User: An exposed proline sits on a strand of this target, a DUF2470 domain-containing protein from Cyanobacteriota. How does my nanobody meet the surface around it?

Target: MADPLTPAISDRICKHMNDDHAEAIALYARALGQQPEATAATMLRIDAQGMDLEAQVNGDTVPLRIAFDHELADSEDAHQTLIALVKQARASLTSA

Starting nanobody: QVQLQESGGGLVQPGGSLRLSCAASGFTISNAIMSWVRQAPGEGREWVSYIFVSTDNIYYADSVKGRFTIARDNVKNTLYLLMDSLKSDDTAVYYCARWPVYRGSGRPRNGLDVWGQGTQVTVSS

Backbone model:
């Protein structure tokens, strides 16, 4: 069942991404957040318009926001959108 | 011309309070990621707080949680850092900074961080 993007659902998505998909978040920071030297990143929040990240770049903490290309309808749309974005990030980095 | 100008620093005793201000010109802070970063002598930069202004999402470094408050006034186009319960470890130059927002397209950007000149905070008995 798809859930609306409430703060509680955002927390669950962020926890899942941080616990299980940390490399994907680092890829978002490097490719989509223009931080090619980012070694790690944490997803802080996701809403219908974008996601907030915190990247580790050369010993510094760098806040980032990645805007989506559409308004997310629900948690299933968030899931599909995050999958699409990791594929974009990987393609961008391998074609460089 | 995009500029940030910090003010409000000074000499204060431990346990004291200060309010830092950061006046922005050449852009509106209402759609920005704004932050306070500090640097003590001989050390690297340490982030203090940041705010994603369009969403009002606020984050603090563990070292300042419960003592510092970031705030903004969109009408005055000004960012604030309210510092309470100051300790000697808080002695540093405090910088205000703007960070860009990126789209999910992955396009390269030559967007620049915008930094102020800094304001000195000294906590000394």

Model: That is target Pro63, numbering each chain sequentially without an antibody scheme. Binder Ile33, Tyr50, Phe52 and Trp99 surround it, while the CDR3 backbone hydrogen-bonds to the backbone of target Arg65 and Ala67. All structures and binding effects here are predicted, not measured. Each design is compared with the baseline, the best one so far.

User: Would tyrosine 59 to leucine with tyrosine 102 to glutamine make binding worse or better?

Model: Worse, by prediction. Leu59 still meets target Leu44, but Gln102 gives up the ring's packing on target Leu32, Gln34 and Leu64, though it reaches Ile66. Binder Tyr50 and Asn57 also lose hydrogen bonds. Either swap could be responsible.

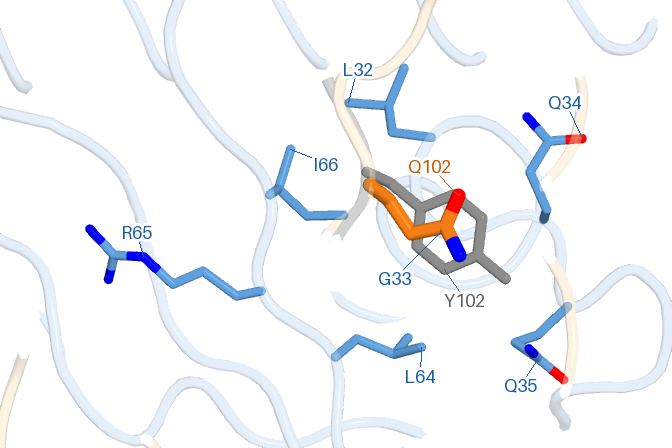
Tyrosine 102 to glutamine, old side chain gray and new orange, with target residues including Gly33 and Gln34 in blue. These views use one predicted model apiece and draw its polar contacts as dashes; some don't hold up in repeat predictions, and the text doesn't count them.

User: Does glycine 104 to proline leave binding intact?

Model: Yes, and predicted binding improves, so this becomes the baseline. The CDR3 glycine's backbone bond to target Ala67 gives way to packing on Ala67 and Leu85 and a backbone hydrogen bond to target Gln88. Proline plausibly adds nonpolar contact while stiffening the loop.

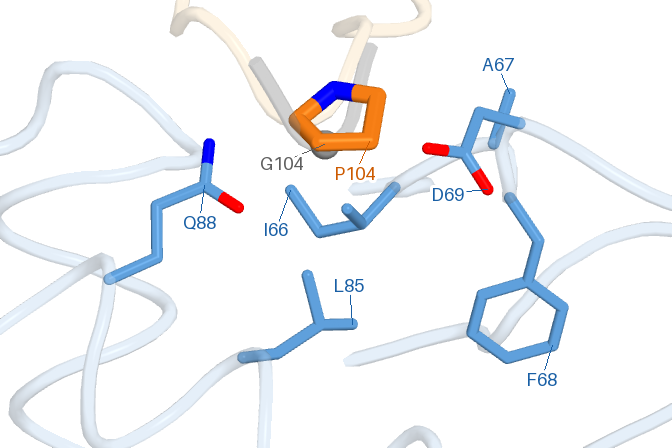
Glycine 104 to proline, with target Ala67, Leu85 and Gln88.

User: How does tyrosine 50 to arginine with proline 100 to asparagine change affinity?

Model: It is predicted to lower it sharply. In CDR2, Tyr50 rests on target Leu44 and Pro63 and hydrogen-bonds to Glu54, while CDR3's Pro100 only grazes target Arg65. The variant cannot be placed reliably, so a poor match between arginine and that nonpolar patch is only a guess.

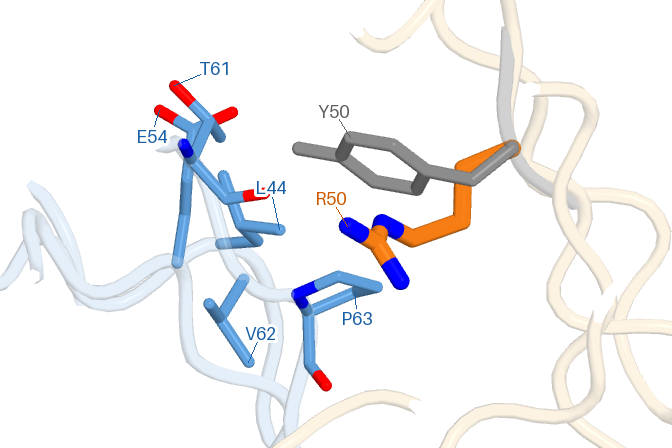
Tyrosine 50 to arginine, laid onto the earlier pose, with target Leu44, Glu54 and Pro63.

User: For tyrosine 59 to phenylalanine, which way does binding move?

Model: Downward: modelled binding deteriorates. Both CDR2 rings lie against target Leu44, so the contacts don't explain it. Only the hydroxyl differs, which suggests it has some value here.

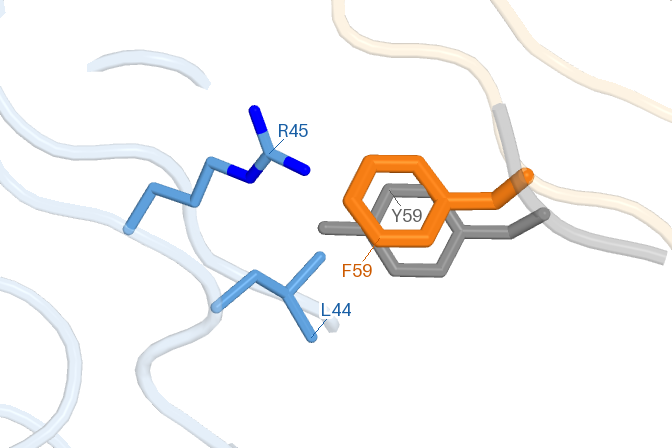
Tyrosine 59 to phenylalanine, with target Leu44 and Arg45.

User: Would tryptophan 99 to methionine with valine 101 to glutamine be worse or better?

Model: Far worse, as computed. Trp99 covers target Val62 and Pro63, whereas Met99 finds no lasting contact. Gln101 keeps valine's packing on target Arg65 and adds a hydrogen bond. Losing the broad ring seems the likelier cause, though these CDR3 swaps aren't separated.

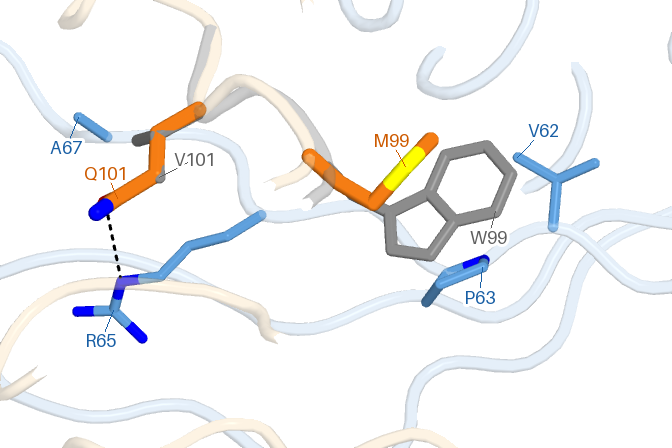
Tryptophan 99 to methionine and valine 101 to glutamine, with target Val62, Pro63 and Arg65.

User: Does binding survive asparagine 57 to glutamate intact?

Model: No, predicted binding is badly impaired. This CDR2 position still lies against target Arg45 and now forms a salt bridge with it, so the contacts don't account for the loss. Stripping water from the carboxylate may cost more than the pairing returns.

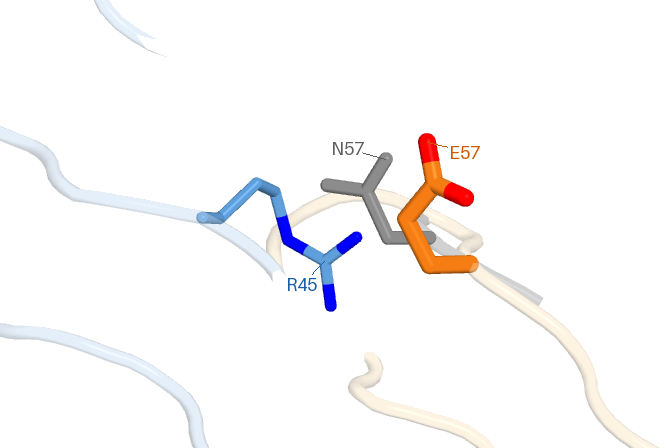
Asparagine 57 to glutamate, with target Arg45.

User: What does tyrosine 50 to serine with proline 100 to phenylalanine do to affinity?

Model: Expected affinity falls steeply, and no trustworthy pose emerges. Serine is probably too short to replace tyrosine against target Leu44, Glu54 and Pro63, but replacing the proline near target Arg65 could also disturb CDR3.

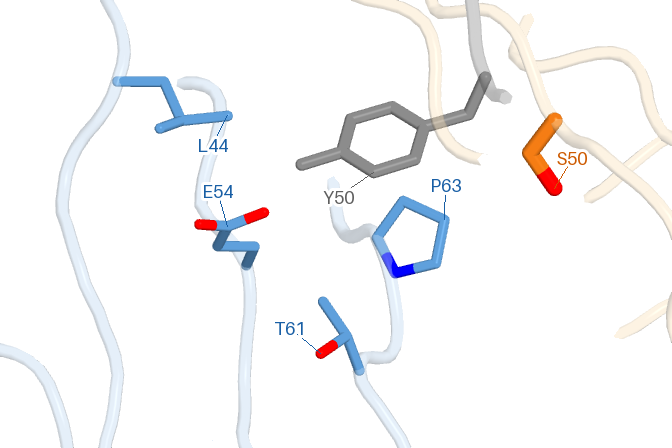
Tyrosine 50 to serine, with target Leu44, Glu54 and Pro63.

User: In which direction does isoleucine 33 to phenylalanine with tyrosine 102 to phenylalanine take binding?

Model: Downward, in the prediction. Phe33 in CDR1 keeps isoleucine's contacts with target Pro63, Leu64 and Arg65 and adds Asp52. Phe102 keeps tyrosine's and adds target Leu64 and Ile66. However, binder Phe52 leaves target Leu44 and Asp52, so the added bulk may displace a neighbour.

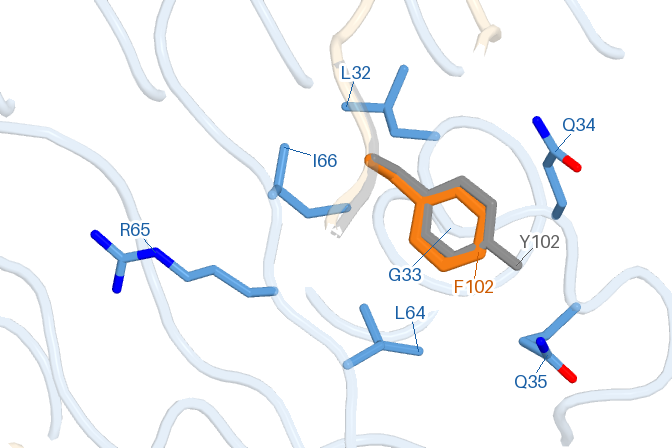
Tyrosine 102 to phenylalanine, with target Gly33, Gln34, Leu64 and Ile66.

User: Would tyrosine 50 to phenylalanine, proline 100 to glutamate and tyrosine 102 to arginine together help or hurt?

Model: Neither: predicted binding is about the same, and the baseline stays. Phe50 loses target Leu44 and Glu54 but holds Pro63 and adds Thr61. Glu100 has no stable partner. Arg102 keeps its backbone bonds and trades packing on target Gln34 for a hydrogen bond to the Gly33 backbone. Gains and losses may cancel.

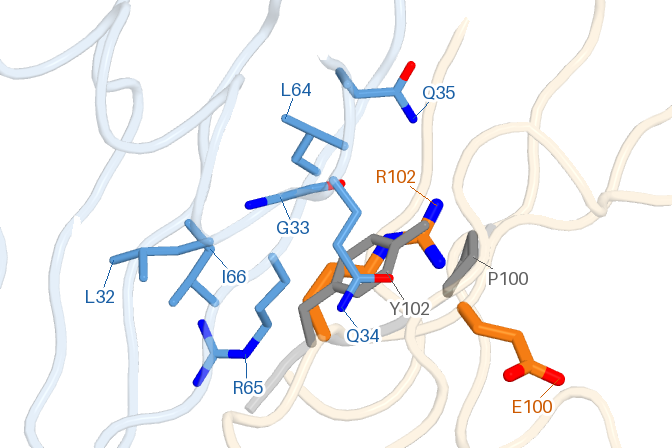
Tyrosine 102 to arginine and proline 100 to glutamate, with target Gly33, Gln34 and Arg65.

User: Do phenylalanine 52 to tyrosine, valine 101 to serine and glycine 106 to serine leave binding intact?

Model: No, they impair modelled binding. Tyr52 in CDR2 hydrogen-bonds to the backbone of target Leu53 and Leu64 but loses Leu44. Ser101 still touches target Arg65, and the Ser106 backbone bonds to target Gln34, which glycine only brushes. The polar gains may not repay lost nonpolar packing.

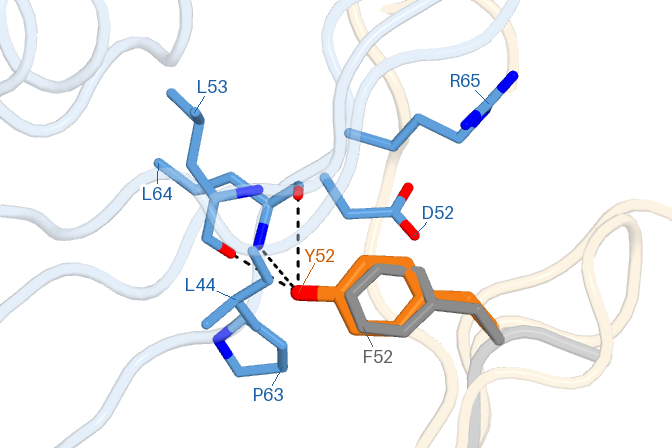
Phenylalanine 52 to tyrosine, with target Leu44, Leu53 and Leu64.

User: How do isoleucine 29 to phenylalanine, asparagine 57 to threonine and proline 100 to glycine change affinity?

Model: They are predicted to lower it. Binder position 29 stays off the target, and position 100 still skims target Arg65. Thr57 loses asparagine's packing on target Arg45 and hardly reaches Leu44. Binder Tyr59 also leaves target Leu44, and Pro104 loses its bond to target Gln88, suggesting a wider loosening.

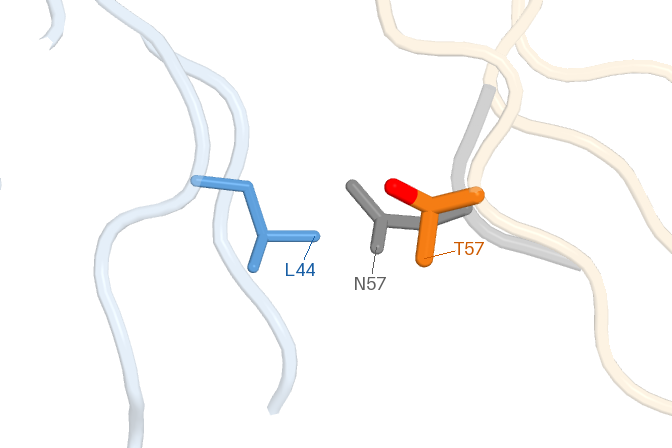
Asparagine 57 to threonine, the old binder laid onto the new pose, with target Leu44.

User: For tyrosine 59 to leucine with tyrosine 102 to isoleucine, which way does binding go?

Model: Downward, as computed. Leu59 touches target Glu54 in place of Leu44. Ile102 keeps the backbone bonds and target Gly33 but loses Gln34. These aliphatic side chains may cover the surface less well than the rings.

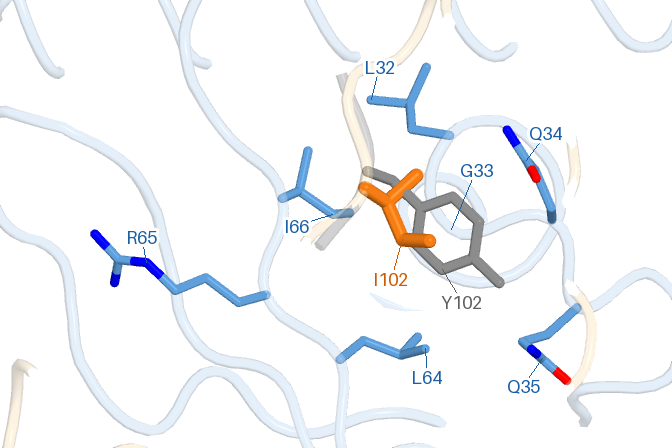
Tyrosine 102 to isoleucine, with target Gly33 and Gln34.

User: Would tyrosine 59 to valine, tyrosine 102 to tryptophan and aspartate 113 to glutamate make a worse binder or a better one?

Model: Better, by prediction, and all three enter the baseline. Trp102 keeps tyrosine's backbone bonds and packing on target Gly33 and Gln34, and adds a hydrogen bond to the Gly33 backbone. Val59 only brushes target Leu44, and position 113 makes no lasting contact either way. The indole, offering both a flat face and a donor, is a plausible contributor, but no swap is isolated.

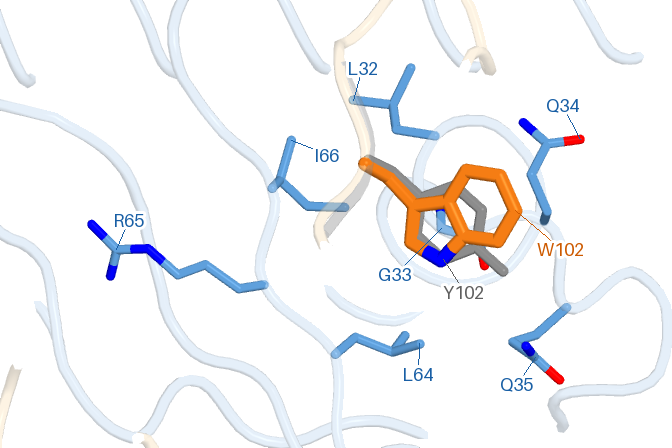
Tyrosine 102 to tryptophan, with target Gly33, Gln34 and Arg65.

User: Does isoleucine 33 to tyrosine with valine 59 to lysine preserve binding?

Model: No, predicted binding suffers greatly. Tyr33 meets the same target residues as isoleucine, and Lys59 reaches target Leu44. But binder Tyr50 loses its hold on target Glu54, and Phe52 comes off target Leu44. Crowding, or a positive charge near target Arg45, might be responsible.

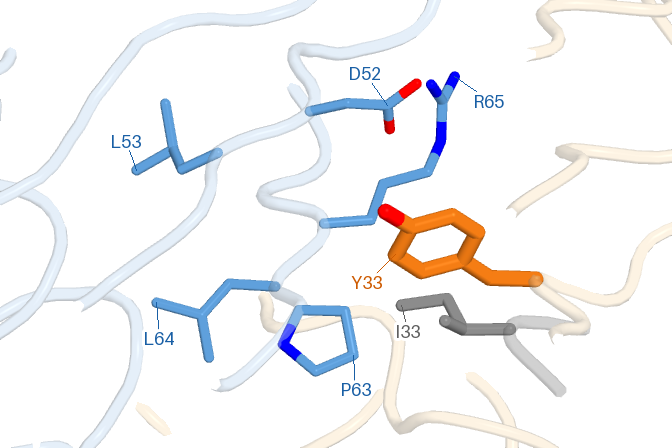
Isoleucine 33 to tyrosine, with target Pro63, Leu64 and Arg65.

User: What happens to affinity with phenylalanine 52 to leucine, tryptophan 99 to proline and arginine 103 to valine?

Model: It is expected to drop a long way, with no dependable pose to inspect. In the baseline, Phe52 and Trp99 both press on target Pro63 and its neighbours, while Arg103 just grazes target Leu32 and Ala67. Removing both rings probably hollows out the interface.

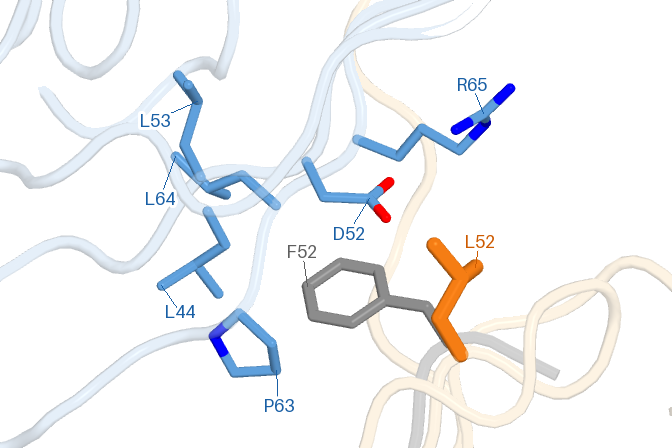
Phenylalanine 52 to leucine, laid onto the earlier pose, with target Leu44, Asp52 and Pro63.

User: Which direction does binding take with threonine 55 to tyrosine and glycine 106 to tyrosine?

Model: Steeply downward, in the model. Like threonine, Tyr55 touches target Arg45 and hydrogen-bonds to Asp52, but its backbone bond to that arginine is gone. Tyr106 loses glycine's faint contact with target Gln34. Such small changes hardly explain the drop, though bulky rings might strain either loop.

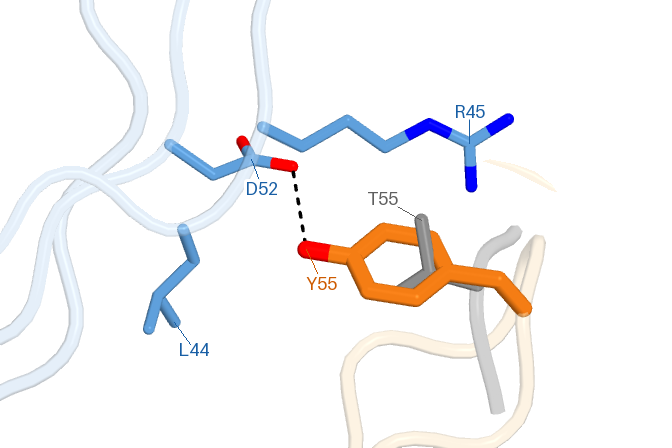
Threonine 55 to tyrosine, the old binder laid onto the new pose, with target Arg45 and Asp52.

User: Would valine 59 to histidine, tryptophan 99 to phenylalanine and glycine 106 to tyrosine be worse or better?

Model: Much worse, by prediction. His59 and Tyr106 lose their predecessors' light contacts, and Phe99 keeps target Pro63 but not Val62. The pose shifts, with binder Phe52 leaving target Leu64 and Arg65. The smaller ring may anchor less well, although the other swaps could share the blame.

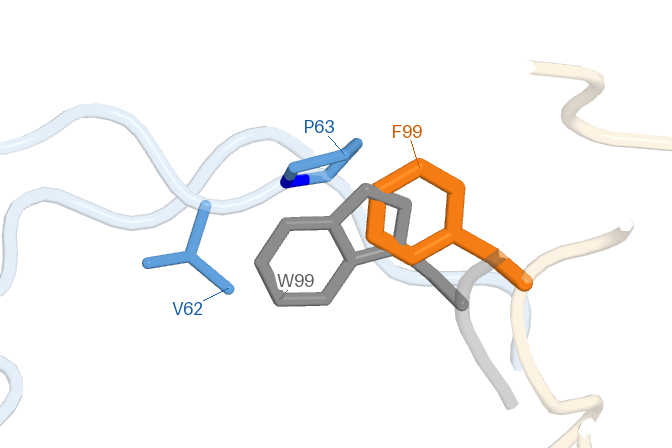
Tryptophan 99 to phenylalanine, with target Val62 and Pro63.

User: Does valine 59 to tyrosine with asparagine 110 to aspartate leave binding intact?

Model: Yes, and computed binding improves, so both are kept. Tyr59 regains the packing on target Leu44 that valine scarcely makes. Position 110 has no steady partner before or after, though aspartate might offset nearby positive charge. Their shares can't be separated.

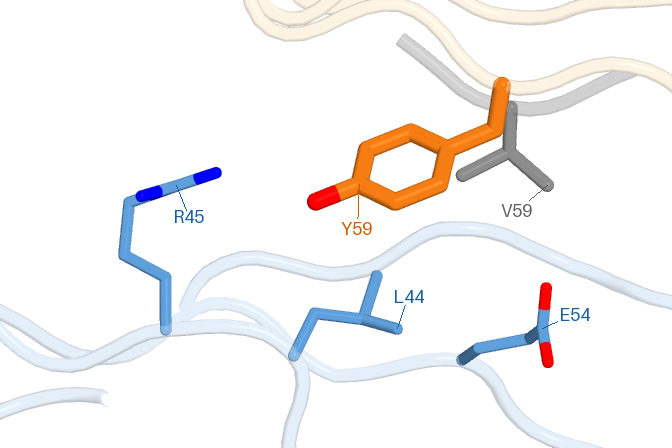
Valine 59 to tyrosine, with target Leu44, Arg45 and Glu54.

User: Which design is best overall?

Model: That one, predicted to bind far better than the start. It carries tyrosine 102 to tryptophan, glycine 104 to proline, asparagine 110 to aspartate and aspartate 113 to glutamate, with Tyr59 as it began.

Its sequence: QVQLQESGGGLVQPGGSLRLSCAASGFTISNAIMSWVRQAPGEGREWVSYIFVSTDNIYYADSVKGRFTIARDNVKNTLYLLMDSLKSDDTAVYYCARWPVWRPSGRPRDGLEVWGQGTQVTVSS

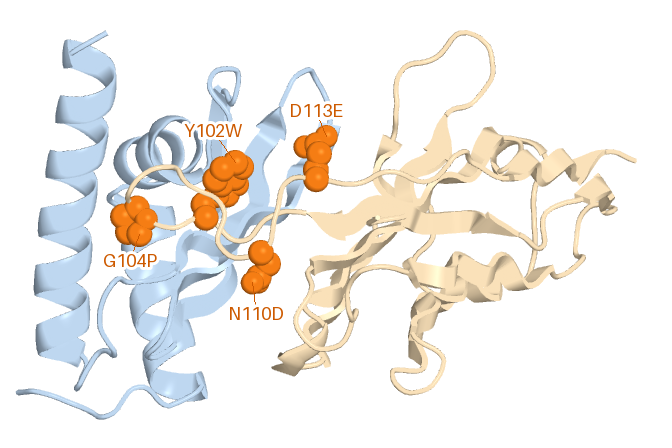
The whole final complex, target pale blue and binder pale orange, with side chains that differ from the start as orange spheres.

User: What does this target want from a binder?

Model: The predictions favor a largely aromatic cradle around target Pro63 and Leu44: compact Ile33, rings at binder positions 50 and 52, tryptophan at 99, and tyrosine over phenylalanine at 59. In CDR3 they favor backbone pairing with target Arg65 and Ala67, a large hydrogen-bond donor at 102 facing target Gly33, and proline at 104 against target Leu85. Only that proline's benefit is shown in isolation.

They disfavor glutamate at binder position 57, despite its salt bridge. Combined swaps also argue against removing the ring at 50, shrinking Trp99, or placing rings at 33, 55 or 106. Extra contacts tend not to improve predicted binding when the existing packing is disturbed.